Q: The target is a Tol-pal system-associated acyl-CoA thioesterase from Alphaproteobacteria.

Target sequence: MLHRFECRVYYDEVDFGGIVYYANYLKYIERARTEYVRDLGVDQTVLKDQGLVFAVKKLDADYLRPAKFDDVIRVETGLSAVTGARFFMEQNIWRKDEHLFACAVTIVCLTDLGKPARIPAEIRRKLQKNCA

Starting nanobody, numbered sequentially: QVQLQESGGGLVQAGGSLRLSCATSTHLRSLSKVAWFRQAPGKEREFVAVLNVRFDLTDYANSVKNRFTISRDNAKNTVYLQMNSLKPEDTAVYYCAARPRIGYSFDSESAYNWGQGTQVTVSS

Here is the predicted structure of the unmutated complex.
Amino acid sequence: MLHRFECRVYYDEVDFGGIVYYANYLKYIERARTEYVRDLGVDQTVLKDQGLVFAVKKLDADYLRPAKFDDVIRVETGLSAVTGARFFMEQNIWRKDEHLFACAVTIVCLTDLGKPARIPAEIRRKLQKNCA
Amino acid sequence: QVQLQESGGGLVQAGGSLRLSCATSTHLRSLSKVAWFRQAPGKEREFVAVLNVRFDLTDYANSVKNRFTISRDNAKNTVYLQMNSLKPEDTAVYYCAARPRIGYSFDSESAYNWGQGTQVTVSS
Repeated sequence: MLHRFECRVYYDEVDFGGIVYYANYLKYIERARTEYVRDLGVDQTVLKDQGLVFAVKKLDADYLRPAKFDDVIRVETGLSAVTGARFFMEQNIWRKDEHLFACAVTIVCLTDLGKPARIPAEIRRKLQKNCA
Repeated sequence: QVQLQESGGGLVQAGGSLRLSCATSTHLRSLSKVAWFRQAPGKEREFVAVLNVRFDLTDYANSVKNRFTISRDNAKNTVYLQMNSLKPEDTAVYYCAARPRIGYSFDSESAYNWGQGTQVTVSS
């Protein structure tokens, strides 16, 4: 099931040419992932207190059409796979029926020392239940 | 709708090998997963192997791990199932199934499209 997160493009997110600076797409999808994980009932502050964090390991992005100042954009997030230490998402940004941005995202669970760690079993079960 | 055509089935002695092919009507990059399932007479269809096309991840049923390998050839829009050390218990109709990329189609993107199947028979 796809998760939806909506936001508006503000003036400080566009470059001199009037379009969204390419790095800001990563911020939009990050906000969407934060809300996705929250909606699953995963509290990342509790996870951090246990010495674990989720971090982006890899992004594979396609910039299809530009977003512009004052656009209302929609981030759609779907979970594609879950392993012991990683989960894999596809995130797409739309303006109405126009496809603006597509990204394959690999998330890894890490310890405080930056080493791969297993996703806690309760969290992994919540992710697997929502995997497409 | 992606169309799927299996081939490579046949009769083989126990301990032998076969390679199944699944030709897809679309580029593999337009798909999220391509999977193999099988159905023996009187049994329910069961999962065999899956290729997550987007992330290059594979997974296998426990009964076939270390004997079967799923792979692909993007240029030919084809997914393969290499089946080694075949046993009589592997006798079944083998089906290829695929689904589109997540978020590229609104409606039933979670449903597999199925091929017609190819018979594999392993004799003792």

A: All structures and binding changes here are computed predictions, not measurements.

Q: What does N52W+Y104F do to the nanobody?

A: It ranks higher and becomes the parent sequence. In CDR2, N52 hydrogen-bonds to target S80; the larger W52 bonds to that residue's backbone and also lies against S80 and A81. In CDR3, F104 keeps the tyrosine's contacts with target H99 and A102 and adds N92. Binder R29 and R54 gain salt bridges, while K33 loses its hydrogen bonds. Broader ring contact may help, but neither mutation can take the credit alone.

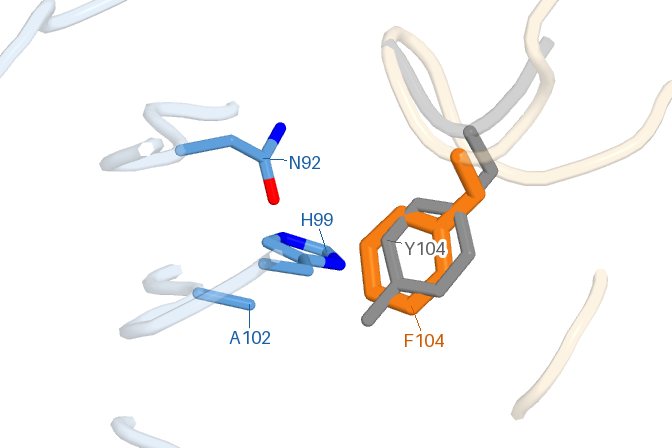
Y104F beside target N92, H99 and A102, with the old side chain gray, the new one orange and target residues blue. The close-ups each come from a single predicted structure, whose polar contacts are dashed; the text follows the consensus of the predictions, so the two can differ.

Q: What about I102T+E109L, both in CDR3?

A: This ranks lower, so the parent sequence stays. Binder I102 nestles against target L2, S80, E90 and A132, with a backbone hydrogen bond to N92. The smaller, polar threonine meets W94 instead, in a shifted pose. L109 cannot keep the glutamate's hydrogen bond to the backbone of target M1. Either loss could matter.

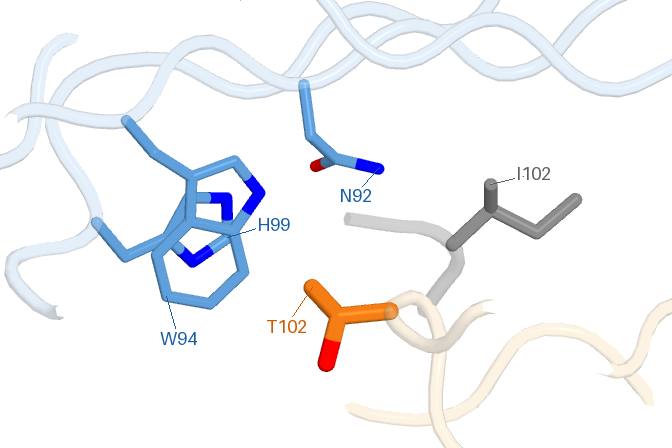
I102T with target N92, W94 and H99, the old binder laid onto the new pose.

Q: And I102W+E109I?

A: Again the design ranks lower. W102 only grazes target N92, I109 has no lasting contact, and binder F104 comes away from target N92, H99 and A102. Tryptophan may be too bulky here, though the bond to target M1 is also gone.

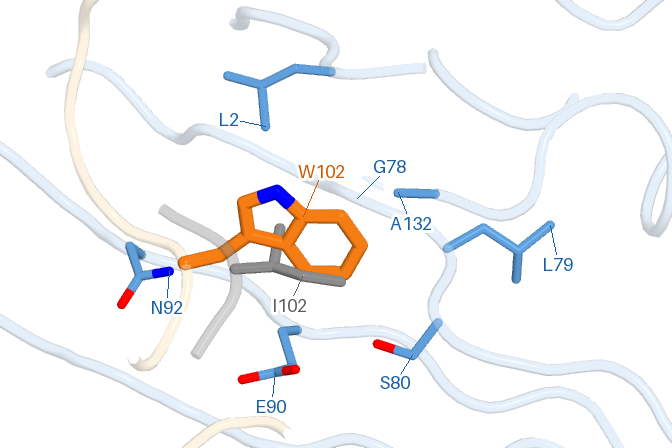
I102W with target L2, G78, S80, E90, N92 and A132.

Q: How does R54T+S108I fare?

A: It ranks far lower, with no reliable binding arrangement predicted. In the parent sequence, CDR2's R54 forms salt bridges with target D60 and D62, which a short, neutral threonine cannot do. S108 in CDR3 has no regular contact, but isoleucine there might disturb the loop. The cause remains open.

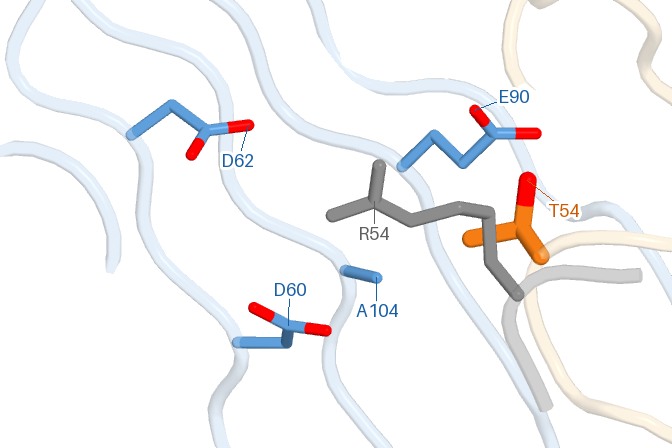
R54T with target D60, D62, E90 and A104.

Q: What happens with G103F in CDR3?

A: The ranking is lower. The glycine only brushes the target, whereas phenylalanine rests on target W94 and bonds to it through the backbone. But the pose moves: binder R101 loses its salt bridge to target E90, and I102 leaves target S80 and E90. The new ring seems to cost its neighbours more than it contributes.

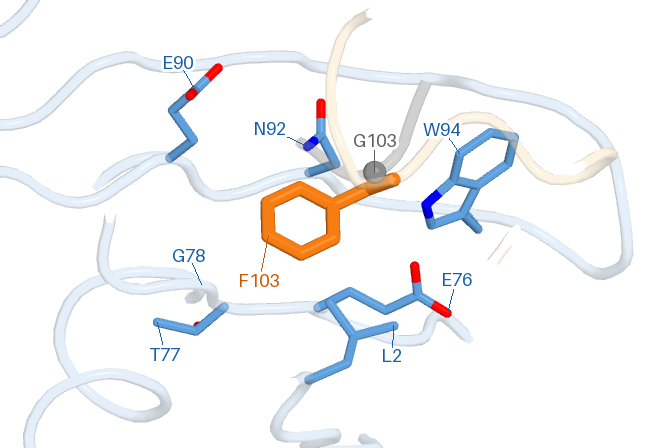
G103F with target L2, G78, E90, N92 and W94.

Q: What comes of L57M+I102L?

A: The pair ranks far lower. In CDR2, L57 touches target T83 and F88, while the more flexible methionine keeps only F88. L102 retains most of isoleucine's contacts, exchanging target L2 for G78. These modest differences do not explain so large a drop.

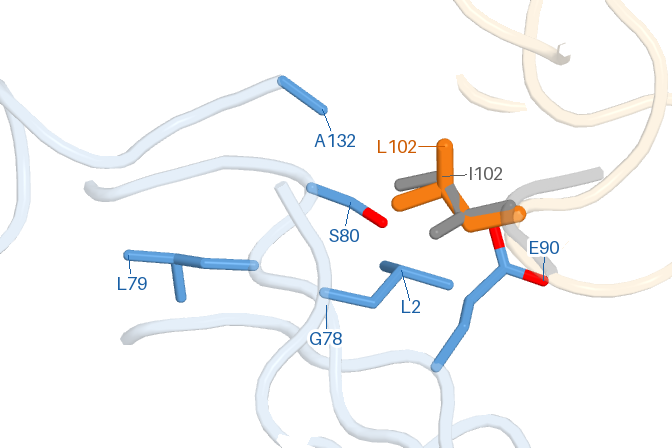
I102L with target L2, G78, S80, E90 and A132.

Q: Does R29Y in CDR1 change anything?

A: It ranks about level and is not kept. Arginine's salt bridge to target D60 disappears, and tyrosine finds no stable partner. That bridge apparently adds little, perhaps because binder R54 also pairs with D60.

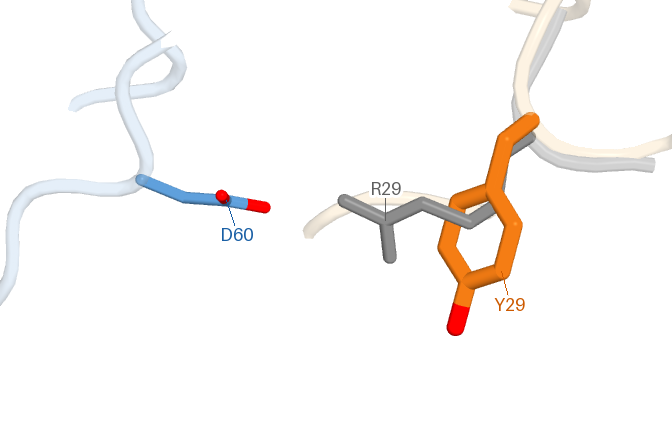
R29Y beside target D60.

Q: Where does F55N+F104Y land?

A: Far lower, without a dependable pose. In the parent sequence, CDR2's F55 lies on target F88, E90 and A104, and a small, polar asparagine would cover that surface poorly. F104Y restores the starting tyrosine, which allowed a pose in the original design, so suspicion falls mainly on F55N.

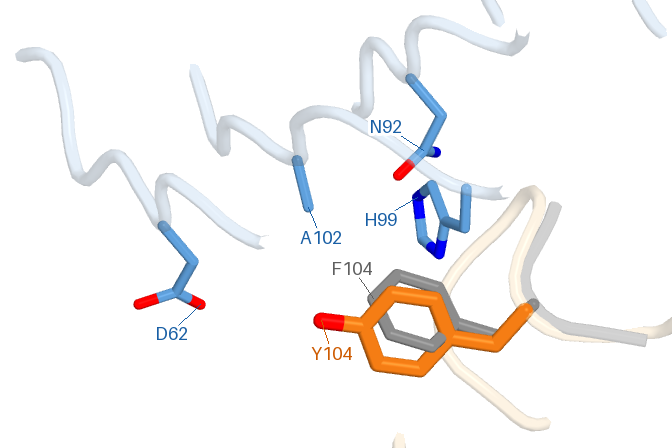
F104Y with target D62, N92, H99 and A102.

Q: And F55N alone?

A: It also ranks far lower, and the pose is again unresolved. This mutation is therefore enough to do the damage. Phenylalanine's broad, nonpolar face against target F88 and A104 is probably an anchor for the interface.

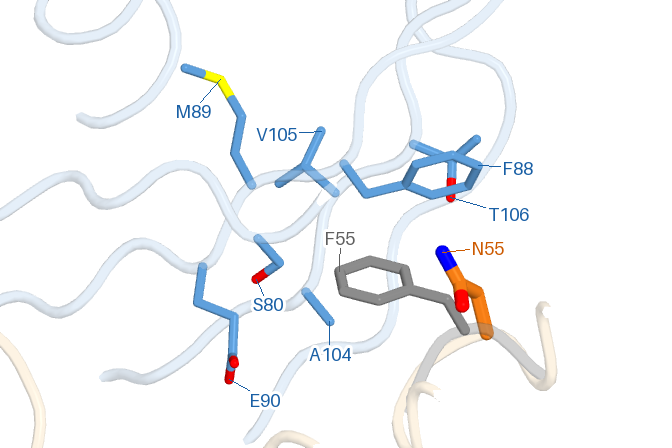
F55N with target F88, E90, A104 and nearby residues, the variant laid onto the earlier design's pose.

Q: What is the effect of R54H?

A: The ranking holds about steady, and the parent sequence keeps arginine. Histidine gives up the salt bridges to target D60 and D62 and only skims E90 and A104. Meanwhile, binder K33 gains a hydrogen bond to the backbone of target A132, and F55 reaches target S80, which may compensate. Losing the bridges therefore seems insufficient to explain the R54T+S108I result.

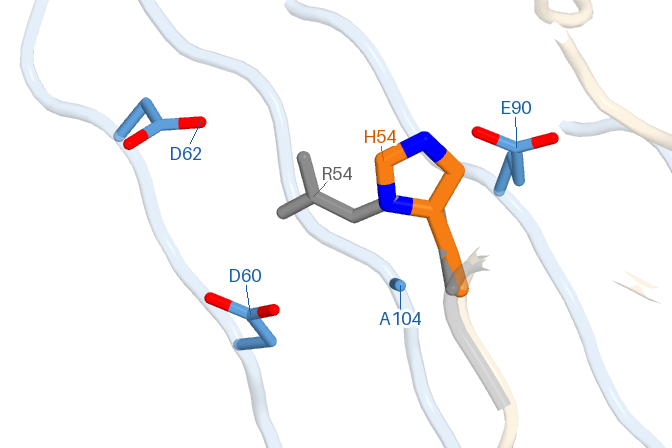
R54H with target D60, D62, E90 and A104.

Q: How about W52S?

A: That ranks far lower, and no trustworthy pose emerges. Serine can hydrogen-bond, but it is too small to reproduce tryptophan's coverage of target S80 and A81. The parent sequence appears to depend on that large ring, although the starting design did adopt a pose with asparagine.

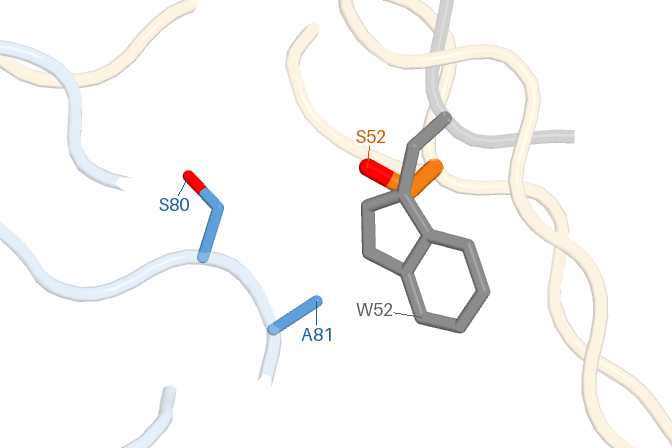
W52S beside target S80 and A81.

Q: What does F55M+F106H give?

A: A far lower ranking, with the binder's placement uncertain. Methionine is hydrophobic but lacks the flat ring that F55 sets against target F88, E90 and A104. F106 in CDR3 makes only glancing contact with target D97. Given F55N, position 55 is the likelier cause, though histidine's part is not isolated.

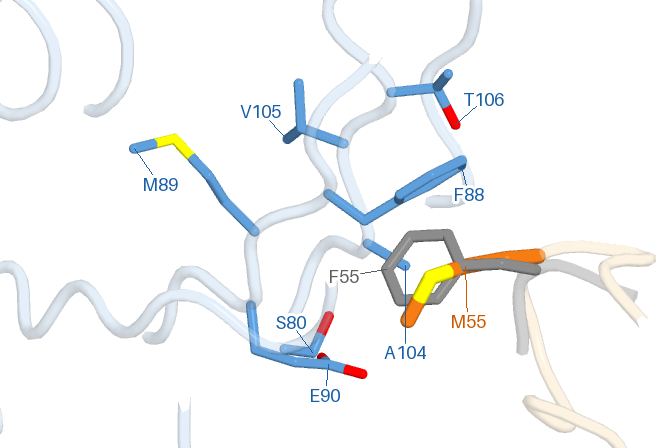
F55M with target F88, E90, A104 and nearby residues.

Q: What about F106Y?

A: It ranks higher and is carried forward as the parent sequence. Where phenylalanine hardly reaches target D97, tyrosine settles against target R74. Binder R101 also gains packing against target E90, and the backbone of I102 gains a hydrogen bond to it. The hydroxyl may suit these charged surroundings and help seat CDR3.

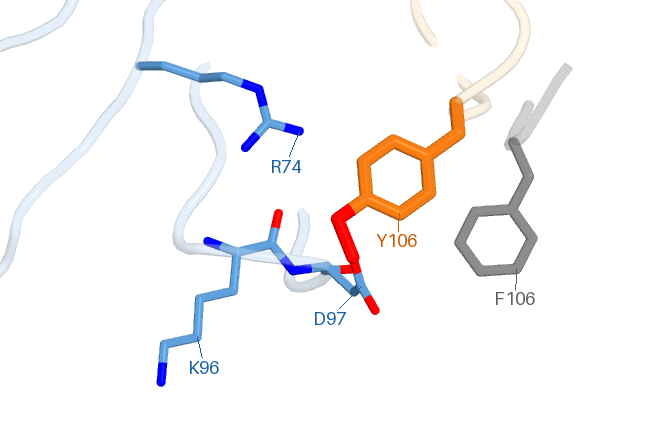
F106Y with target R74, K96 and D97.

Q: How does I102L+Y106R compare?

A: This ranks higher, making it the new parent sequence. L102 keeps contact with target L2 and E90 and the backbone bonds to E90 and N92, but releases S80 and A132. R106 has no persistent partner, so the contact with target R74 goes.

Nearby, binder G103 gains a backbone bond to target H99, F104 trades target N92 for L64, and CDR1's S32 bonds to target E90 as R101 leaves it. The gain may come from this resettling, and cannot be assigned to either mutation. Since leucine is acceptable here, the L57M+I102L drop may reflect methionine or the different background.

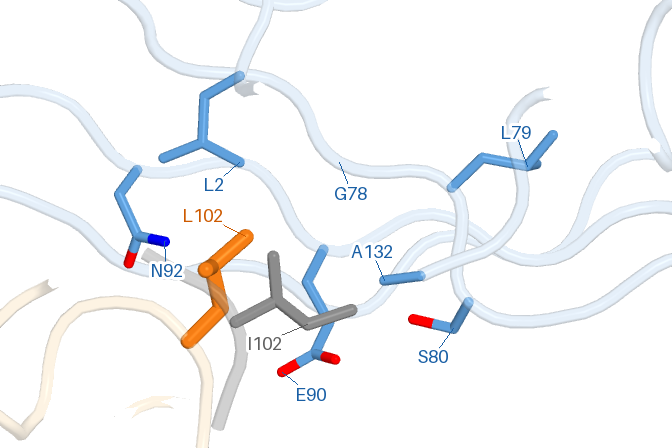
I102L with target L2, S80, E90, N92 and A132.

Q: What follows from F55Y+R101K?

A: The design ranks far lower and has no convincing pose. Binder F55 now sits among target F88, M89, E90, A104 and V105, where an added hydroxyl could be crowded or buried without a partner. Lysine keeps R101's charge but may not reproduce its salt bridge with target D62. Either could be responsible.

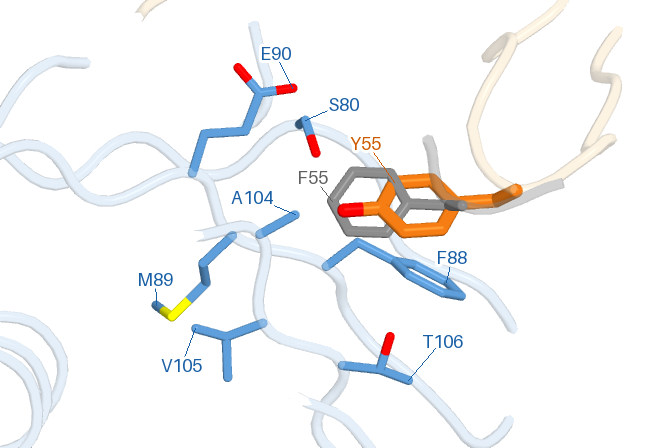
F55Y with target F88, M89, E90, A104 and V105.

Q: And L102F?

A: It ranks far lower. Phenylalanine touches target N92 but loses leucine's contacts with L2 and E90, along with the backbone hydrogen bonds. Binder F104 also leaves target L64. As with tryptophan, a rigid ring here seems to push the loop out of place.

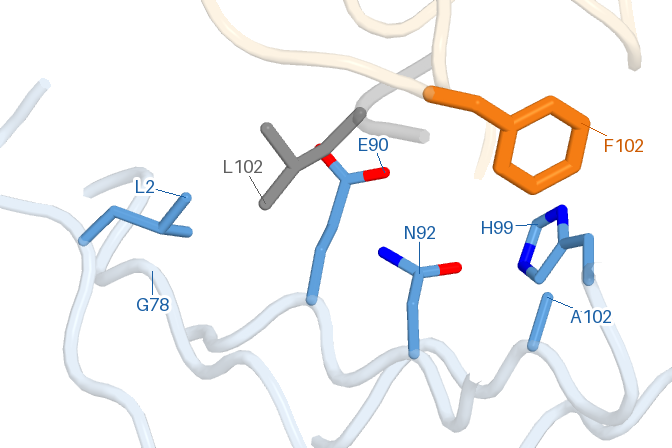
L102F with target L2, E90, N92, H99 and A102.

Q: Which design comes out best overall?

A: The one carrying N52W+I102L+Y104F+F106R relative to the start. It ranks far higher than the starting nanobody, and its interface is predicted with confidence.

Final sequence: QVQLQESGGGLVQAGGSLRLSCATSTHLRSLSKVAWFRQAPGKEREFVAVLWVRFDLTDYANSVKNRFTISRDNAKNTVYLQMNSLKPEDTAVYYCAARPRLGFSRDSESAYNWGQGTQVTVSS

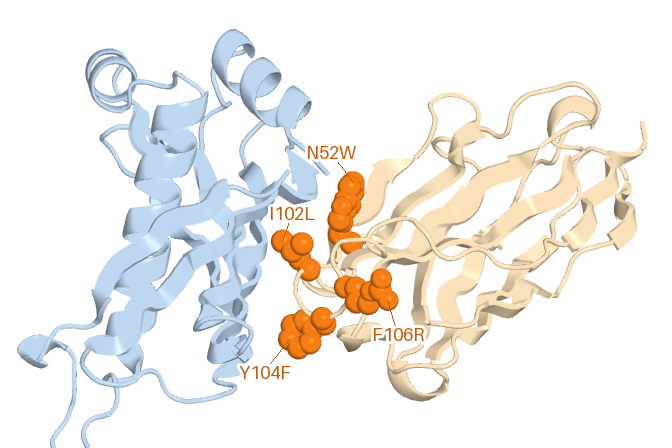
The final complex, with the target pale blue, the binder pale orange and side chains that differ from the start as orange spheres.

Q: What does this target want from a binder?

A: The predictions favor hydrophobic side chains laid across its strands. In CDR2, that means tryptophan at 52 against target S80 and A81, and phenylalanine at 55 against F88, M89, E90, A104 and V105. These have the clearest support, since a small, polar replacement at either ranks far lower. Leucine at 57, against target T83 and F88, is probably worth keeping.

In CDR3, they favor leucine or isoleucine at 102, with its backbone bonded to target E90 and N92, glycine at 103, and phenylalanine at 104 against target L64, H99 and A102. Position 106 accommodates tyrosine or, alongside L102, arginine. The salt bridges from binder R29 and R54 each appear dispensable.

The main things to avoid are shrinking binder positions 52 or 55 and putting aromatic bulk at 102 or 103, where a new contact can come at the expense of the loop's existing ones.